The binder covered a surface of the archaeal divalent-cation tolerance protein CutA made up of an exposed strand edge, the loop leading into it and a neighbouring helix, with nonpolar side chains in the middle and charged ones around the rim. All structures and binding outcomes here came from computation rather than experiment.

The target sequence: MNPVVVITTCPKGQGDKLKEKIVKRKLGACVSIFQVKSTYWWQDNITSDNEDMLIIKTLDEKLEALFGLFKEIHPYTVPEFIVIPVKIVGPYLKWLKEVLTENPQNKT

The starting design, a 73-residue minibinder: GLAELAAEVEDYIRRFFGPGAEILSMRATEENGITTFDVRFRDPDNPGEPVHAQFIFEEDGSIAAYIFFNRRR

Predicted structure:
């Protein structure tokens, strides 16, 4: 079980609903949201949008299910899904694994 | 080797998009021990809209990062 950070964006105001489902389904241990202005080329024009950006701390074994949730409820056909393997030091890693493992009441 | 990394990239794409994902193009570049794959593939759920991926490998073959995205963004 290796820790990863997932970064995605969604339309402004839709991040809270996504965050809630990610955490409730044990697909991310911590989800942070902040407001961003995204500027990019689209159809030969520079476009800007207000978006919610989510930073999701999770494990590599959760990635398929997390992406599947995005395909179910994300408003974009293929939302950006940036995966960054990370090193997490100390007791935070242990906590992250404990939160995200199978129902802990059923493991013992 | 490069062929082993390419197979791993295809495995990741099919892990997320299913066994029906079809690779349309794949390009690898190597610079300073970093290998980057740029891939276009067909998502079986949205076959008319190719998906883009980039995979970045460290010199030891480990994944540094990867992304899936649509051209519309």
């Amino acid at each position: 079980m290796n820790p990863v950070v997932v970064i995605t964006t969604c339309p402004k105001g839709q991040g809270d609903k996504l965050k809630e489902k990610i955490v409730k389904r044990k697909l991310g241990a911590c989800v942070s949201i902040f407001q961003v202005k995204s500027t990019y080329w689209w159809q030969d024009n520079i476009t800007s949008d207000n978006e919610d950006m989510l930073i999701i701390k999770t494990l590599d074994e959760k990635l398929e299910a997390l992406f599947g949730l995005f395909k179910e409820i994300h408003p974009y056909t293929v939302p950006e899904f940036i995966v960054i393997p990370v090193k997490i030091v100390g007791p935070y890693l242990k906590w992250l694994k404990e939160v995200l493992t199978e129902n802990p009441q059923n493991k013992t | 080797g490069l062929a082993e990394l390419a197979a791993e990239v295809e495995d990741y794409i099919r892990r997320f998009f299913g066994p029906g994902a079809e690779i349309l193009s794949m390009r690898a570049t190597e610079e300073n021990g970093i290998t980057t794959f740029d891939v276009r593939f067909r998502d079986p759920d949205n076959p008319g809209e190719p998906v883009h991926a980039q995979f970045i490998f460290e010199e030891d073959g480990s994944i540094a990062a990867y992304i899936f995205f649509n051209r519309r963004r």

At the start, the binder's fourth strand paired with the target's strand, Tyr66 and Phe68 making backbone hydrogen bonds to target Val83 and Phe81, respectively. The binder's first helix met the target's helix, and binder Asp43 and Asp45 formed salt bridges with target Lys71. Each round made replacements in the template, meaning the best binder so far, which was initially this design.

## Round 1: F16L+I67M

Next to the template, the F16L+I67M variant was predicted to bind worse. Binder Phe16, in the first helix, had rested against target Leu63, Phe67 and Phe81, and binder Ile67, in the fourth strand, against target Ile82. Both replacements stayed nonpolar but changed shape. The variant could not be placed reliably on the target, and the loss could not be assigned to either replacement from this round.

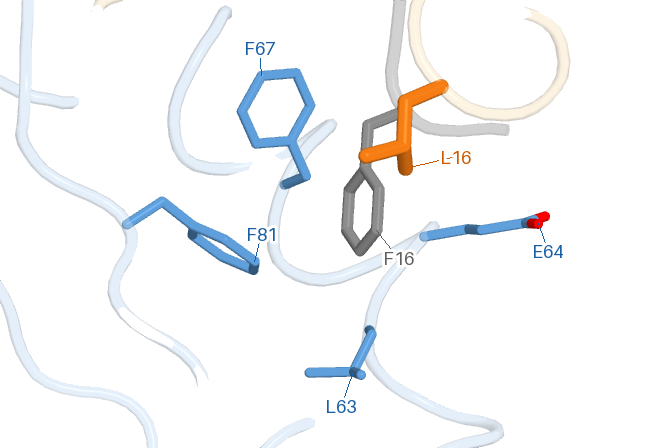
F16L is shown with the old side chain in gray, the new one in orange, and target Leu63, Glu64, Phe67 and Phe81 in blue. The close-ups each come from a single predicted structure, whose polar contacts are dashed; the description keeps to bonds found in a majority of the models.

## Round 2: D45W+A65V

With D45W+A65V, the complex was expected to form less readily. Tryptophan removed the loop charge that had paired with target Lys71, while valine enlarged a fourth-strand residue that had only grazed target Val83, Ile84 and Pro85. Lost charge pairing or crowding could have been responsible, but no dependable model of the complex emerged, and the template stayed.

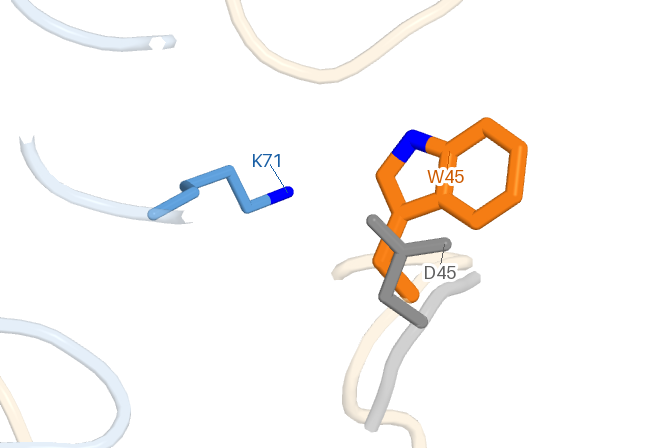
D45W is shown near target Lys71, with the variant laid onto the earlier design's pose.

## Round 3: R15E

Variant R15E was classed as lowering the predicted affinity. Binder Arg15, in the first helix, had formed a salt bridge with target Glu64; with glutamate, the binding position became uncertain. Target Asp60 and Glu61 also lay nearby, so this acidic patch probably favored a positive partner over a negative one.

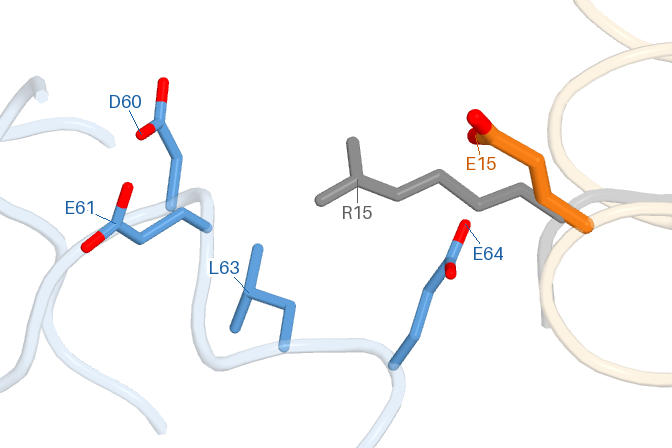
R15E is shown beside target Asp60, Glu61, Leu63 and Glu64.

## Round 4: R15Y

When the binder took on R15Y, its modelled engagement with the target was impaired. Tyrosine could not replace the salt bridge to target Glu64, and again no convincing placement was found. Since a neutral residue also fared worse, the missing positive charge was a likelier common cause than repulsion alone. Arg15 stayed in the binder.

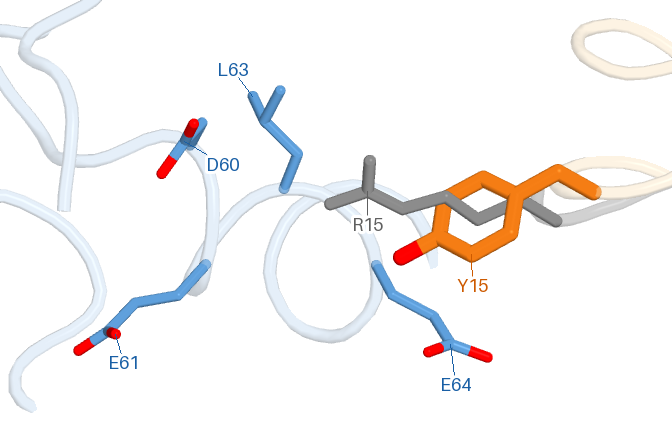
R15Y is shown with target Asp60, Glu61, Leu63 and Glu64.

## Round 5: F68I

Compared with the template, F68I was predicted to bind less well. Binder Phe68 had made a backbone hydrogen bond to target Phe81, and the variant had no well-defined bound position. Isoleucine has the same backbone groups and generally suits strands, so the loss probably came from the side chain, perhaps because a flat ring fitted better near target Phe67 and Phe81.

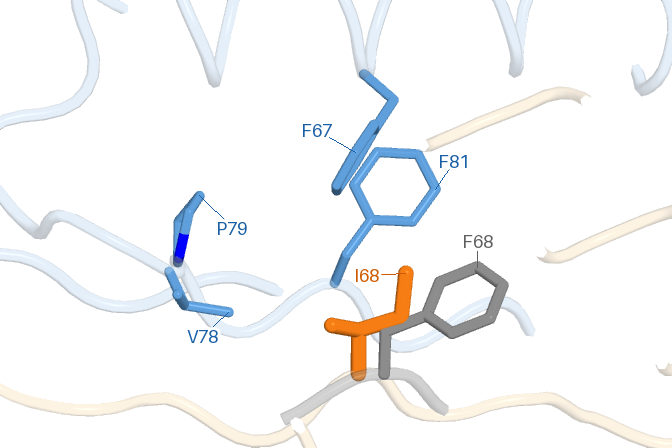
F68I is shown among target Phe67, Val78, Pro79 and Phe81.

## Round 6: F16L

With F16L alone, the complex was expected to form less readily. The packing of binder Phe16 on target Leu63, Phe67 and Phe81 gave way to an uncertain placement. Leucine, smaller and not aromatic, apparently filled this patch less well. That could have accounted for round 1, leaving the effect of I67M unknown.

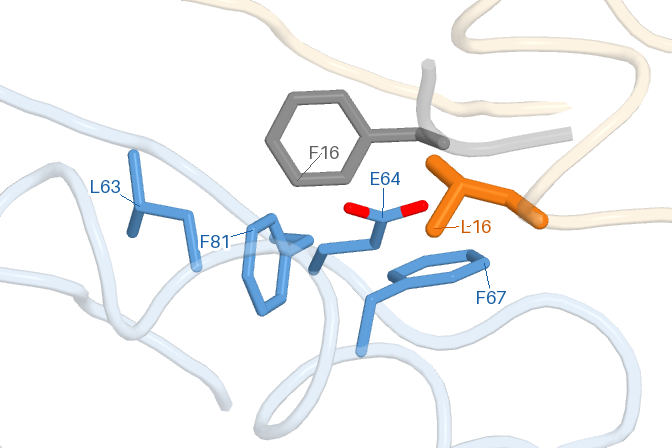
F16L is shown against target Leu63, Glu64, Phe67 and Phe81.

## Round 7: F16Y

Variant F16Y was rated as roughly preserving the predicted affinity. Tyrosine packed on target Leu63, Phe67 and Phe81 as phenylalanine had, which, together with the leucine result, suggested that an aromatic ring mattered here. Binder Arg15 lost its salt bridge to target Glu64, so that particular pairing did not seem essential. The template kept Phe16.

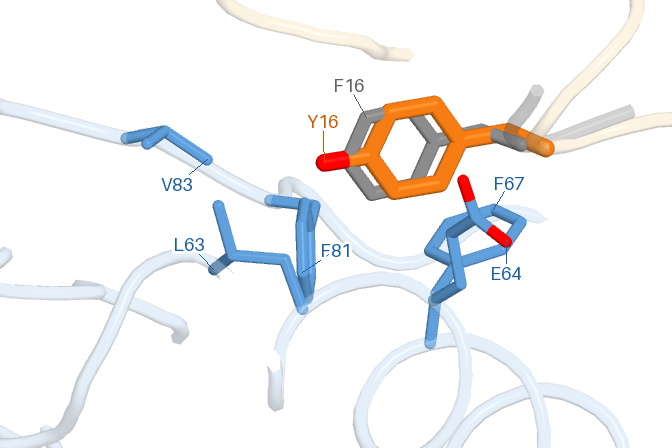
F16Y is shown with target Leu63, Glu64, Phe67, Phe81 and Val83.

## Round 8: N70G

Once the binder took on N70G, its computed engagement was enhanced. Binder Asn70, at the end of the fourth strand, had packed on target Val78; glycine only brushed Val78, Pro79 and Glu80. However, binder Arg71 gained backbone hydrogen bonds to target Thr77 and Val78, and binder Phe68 gained packing on target Phe67, while binder Val51 lost its contact with Val78. Glycine's small size and backbone freedom probably let the binder's tail settle along the target's loop. This variant became the template.

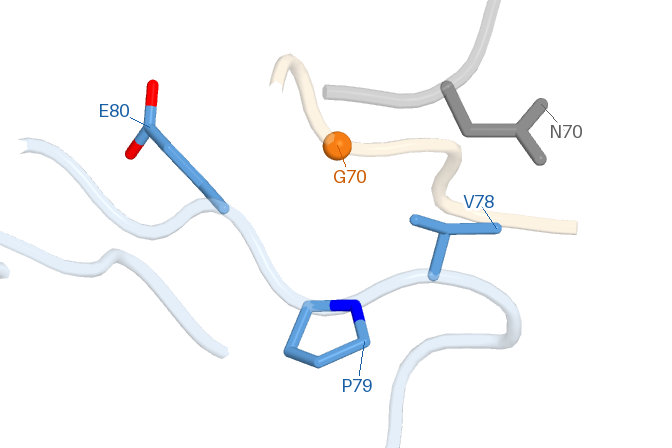
N70G is shown next to target Val78, Pro79 and Glu80.

## Round 9: E30V+I67A

Against the new template, E30V+I67A was predicted to bind better. Binder position 30, in the first strand, had no lasting target contact with either residue. Binder Ala67 still packed on target Ile82, and binder Val51 regained target Val78. A smaller residue may have let the strands sit more comfortably, or valine may have steadied the binder's sheet, but the effects were not separated. Both replacements were carried forward.

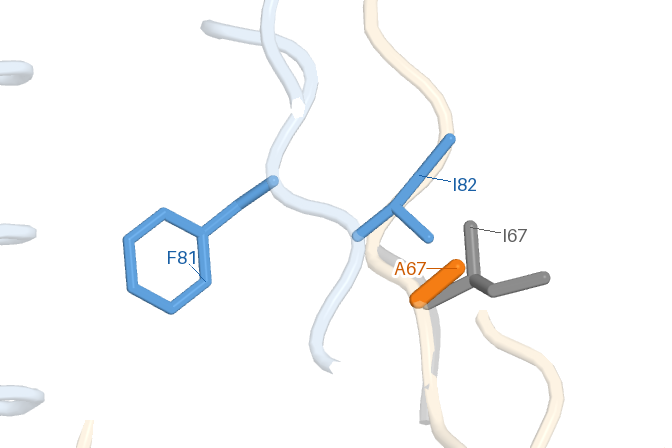
I67A is shown beside target Phe81 and Ile82.

## Round 10: I63V+R72N

With I63V+R72N, the complex was expected to form about as readily. Binder Ile63, in a loop, had packed on target Pro85, which valine hardly reached. Binder Arg72 had lain against target Tyr40 and Tyr76 and paired with target Glu51, whereas asparagine only grazed Tyr40. Binder Arg71 also lost its backbone bonds to the target's loop, and binder Phe68 its packing on target Phe67. New packing of binder Phe69 on target Glu80 seemed too little to explain the even result. The template was unchanged.

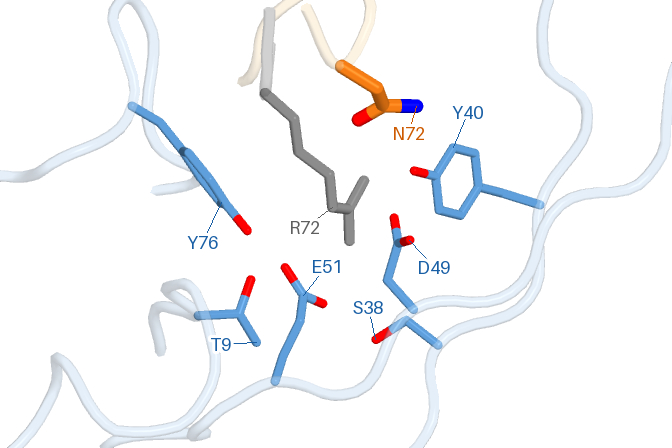
R72N is shown with target Thr9, Ser38, Tyr40, Asp49, Glu51 and Tyr76.

## Round 11: Y66A+R72L

Variant Y66A+R72L was classed as sharply lowering the predicted affinity. Alanine removed the binder ring that had packed on target Val83, and leucine removed the charge that had paired with target Glu51. No trustworthy bound arrangement remained. Because round 10 had tolerated losing binder Arg72, suspicion fell on Y66A, although leucine might have suited that partly polar site less than asparagine did.

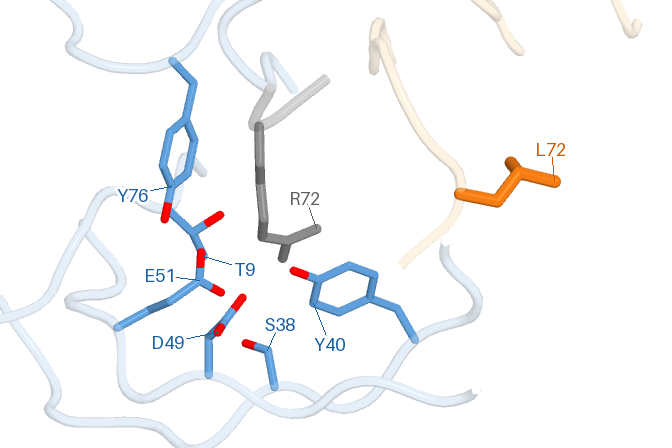
R72L is shown near target Tyr40, Asp49, Glu51 and Tyr76, with the variant laid onto the earlier design's pose.

## Round 12: F41I

When the binder took on F41I, its modelled engagement was greatly enhanced. Neither residue at this second-strand position made steady contact with the target. Elsewhere, binder Phe17 gained packing on target Lys71, binder Glu49 gained packing on target Thr77, and binder Gly70 formed a backbone hydrogen bond with target Val78. Binder Arg71 gave up its backbone bond to Thr77 and its packing on Val78. The benefit was presumably indirect, perhaps through repacking within the binder. F41I joined the template.

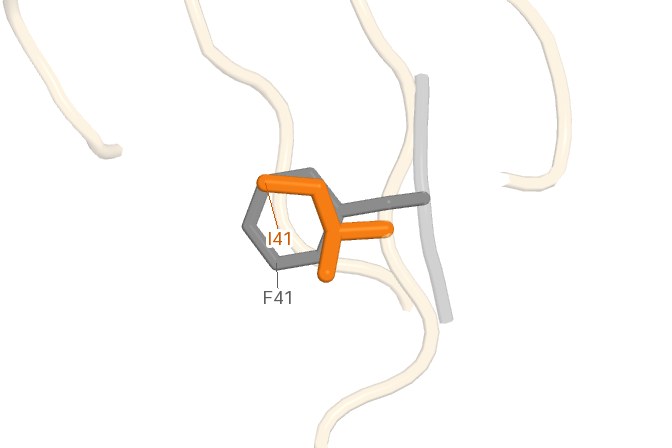
F41I is shown with no target residue close enough to be drawn.

## Round 13: N46R+E58N

Next to the template, N46R+E58N was predicted to bind about equally well. Binder Asn46, in a loop, had scarcely reached target Thr77, while arginine hydrogen-bonded to the backbone of target Lys71 and Thr77. Binder loop position 58 stayed out of steady contact. Packing on target Lys71 passed from binder Phe17 to binder Asp45. Exposed hydrogen bonds compete with water, which may explain why the additions brought no clear gain. Neither replacement was kept.

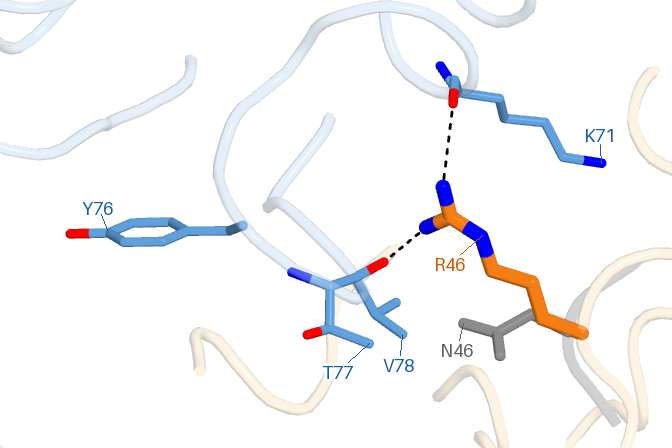
N46R is shown with target Lys71, Tyr76, Thr77 and Val78.

## Round 14: A64N

With A64N, the complex was expected to form far less readily. Both residues at this fourth-strand position only skimmed target Ile84 and Pro85, so local contacts did not explain the drop. Farther away, binder Phe17 lost target Lys71, binder Arg71 its backbone bond to target Val78, and binder Arg72 its packing on target Tyr76. The larger, polar asparagine may have disturbed the strand and shifted the binder. Alanine stayed.

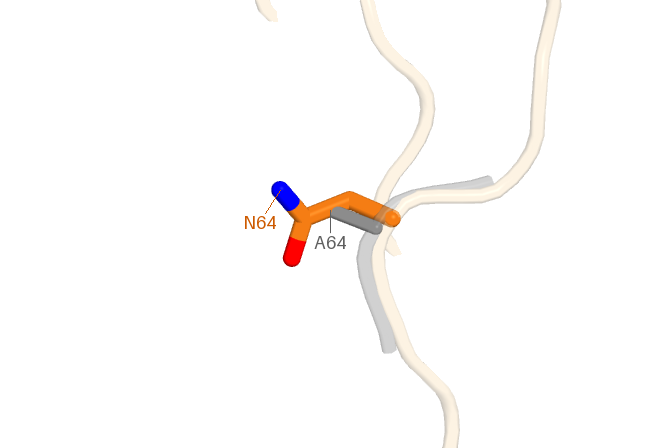
A64N is shown with no target residue near enough to be drawn.

## Round 15: F17D+Y66M

Variant F17D+Y66M was rated as greatly lowering the predicted affinity. Binder Phe17, in the first helix, had packed on target Phe67 and Lys71; Asp17 offered only a hydrogen bond to Lys71, involving the backbone. Binder Met66 kept both the backbone bond and the packing with target Val83. The binder's tail lost its backbone bonds to target Thr77 and Val78 and its packing on Tyr76. Trading a ring for a charge beside target Phe67 was the more obvious suspect, though Y66M could not be cleared. The template stood.

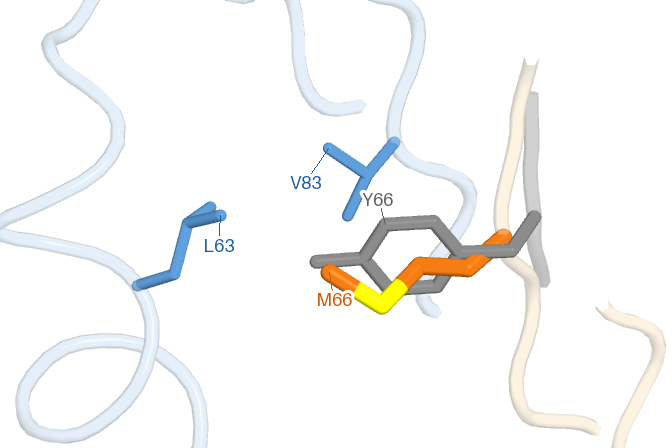
Y66M is shown beside target Leu63 and Val83.

## Round 16: A67I+G70N

When the binder took on A67I+G70N, restoring the starting residues at both positions, its computed engagement was severely impaired. Binder Ile67 packed on target Ile82 as alanine had, while Asn70 packed on target Val78 in place of glycine's backbone bond. Binder Arg71 lost its backbone bond to Val78, binder Arg72 its salt bridge with target Glu51, and binder Phe17 its packing on target Lys71. This agreed with the benefit of glycine in round 8, but the share due to position 67 remained unknown.

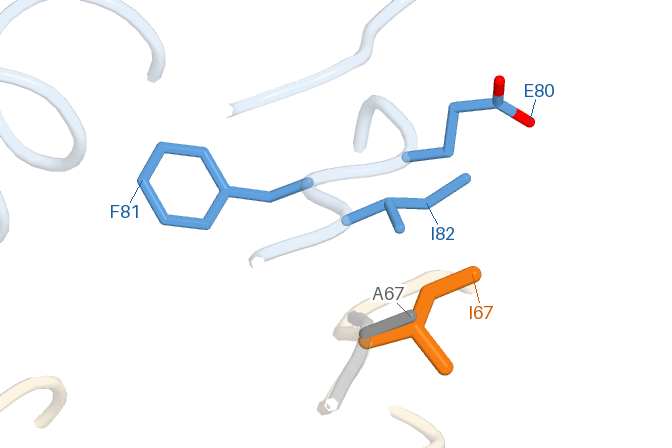
A67I is shown with target Glu80, Phe81 and Ile82.

## The resulting design

The best design came from round 12 and carried E30V+F41I+I67A+N70G. It was predicted to bind far better than the start, with a confidently modelled interface.

Its sequence: GLAELAAEVEDYIRRFFGPGAEILSMRATVENGITTFDVRIRDPDNPGEPVHAQFIFEEDGSIAAYAFFGRRR

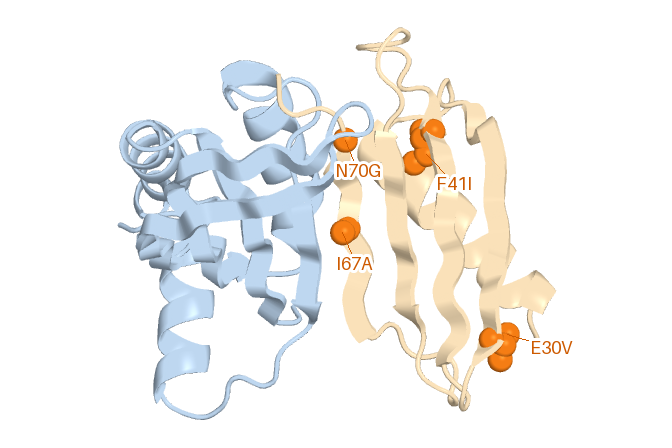
The whole final complex is shown with the target in pale blue, the binder in pale orange and the side chains that differ from the start as orange spheres.

## What the target wanted

The predictions favored a binder strand paired with target Phe81 and Val83 through positions 68 and 66, with Gly70 extending the backbone bonding to target Val78. They favored aromatic side chains over the patch of target Leu63, Phe67 and Phe81: phenylalanine or tyrosine at binder 16 and phenylalanine at 68. Binder Phe17 and Tyr66 also looked worth keeping, and alanine sufficed at binder 67 against target Ile82, though these were only changed in pairs.

At the rim, the preferred model placed binder Arg15 against target Asp60 and Glu64, binder Asp43 and Asp45 against target Lys71, and binder Arg72 and Arg73 against target Glu51 and Asp49, respectively, although Arg72 appeared replaceable. Behind the interface, isoleucine was favored over phenylalanine at binder 41. The predictions argued against leucine at binder 16, isoleucine at 68, loss of the positive charge at 15, and asparagine at 64 or 70.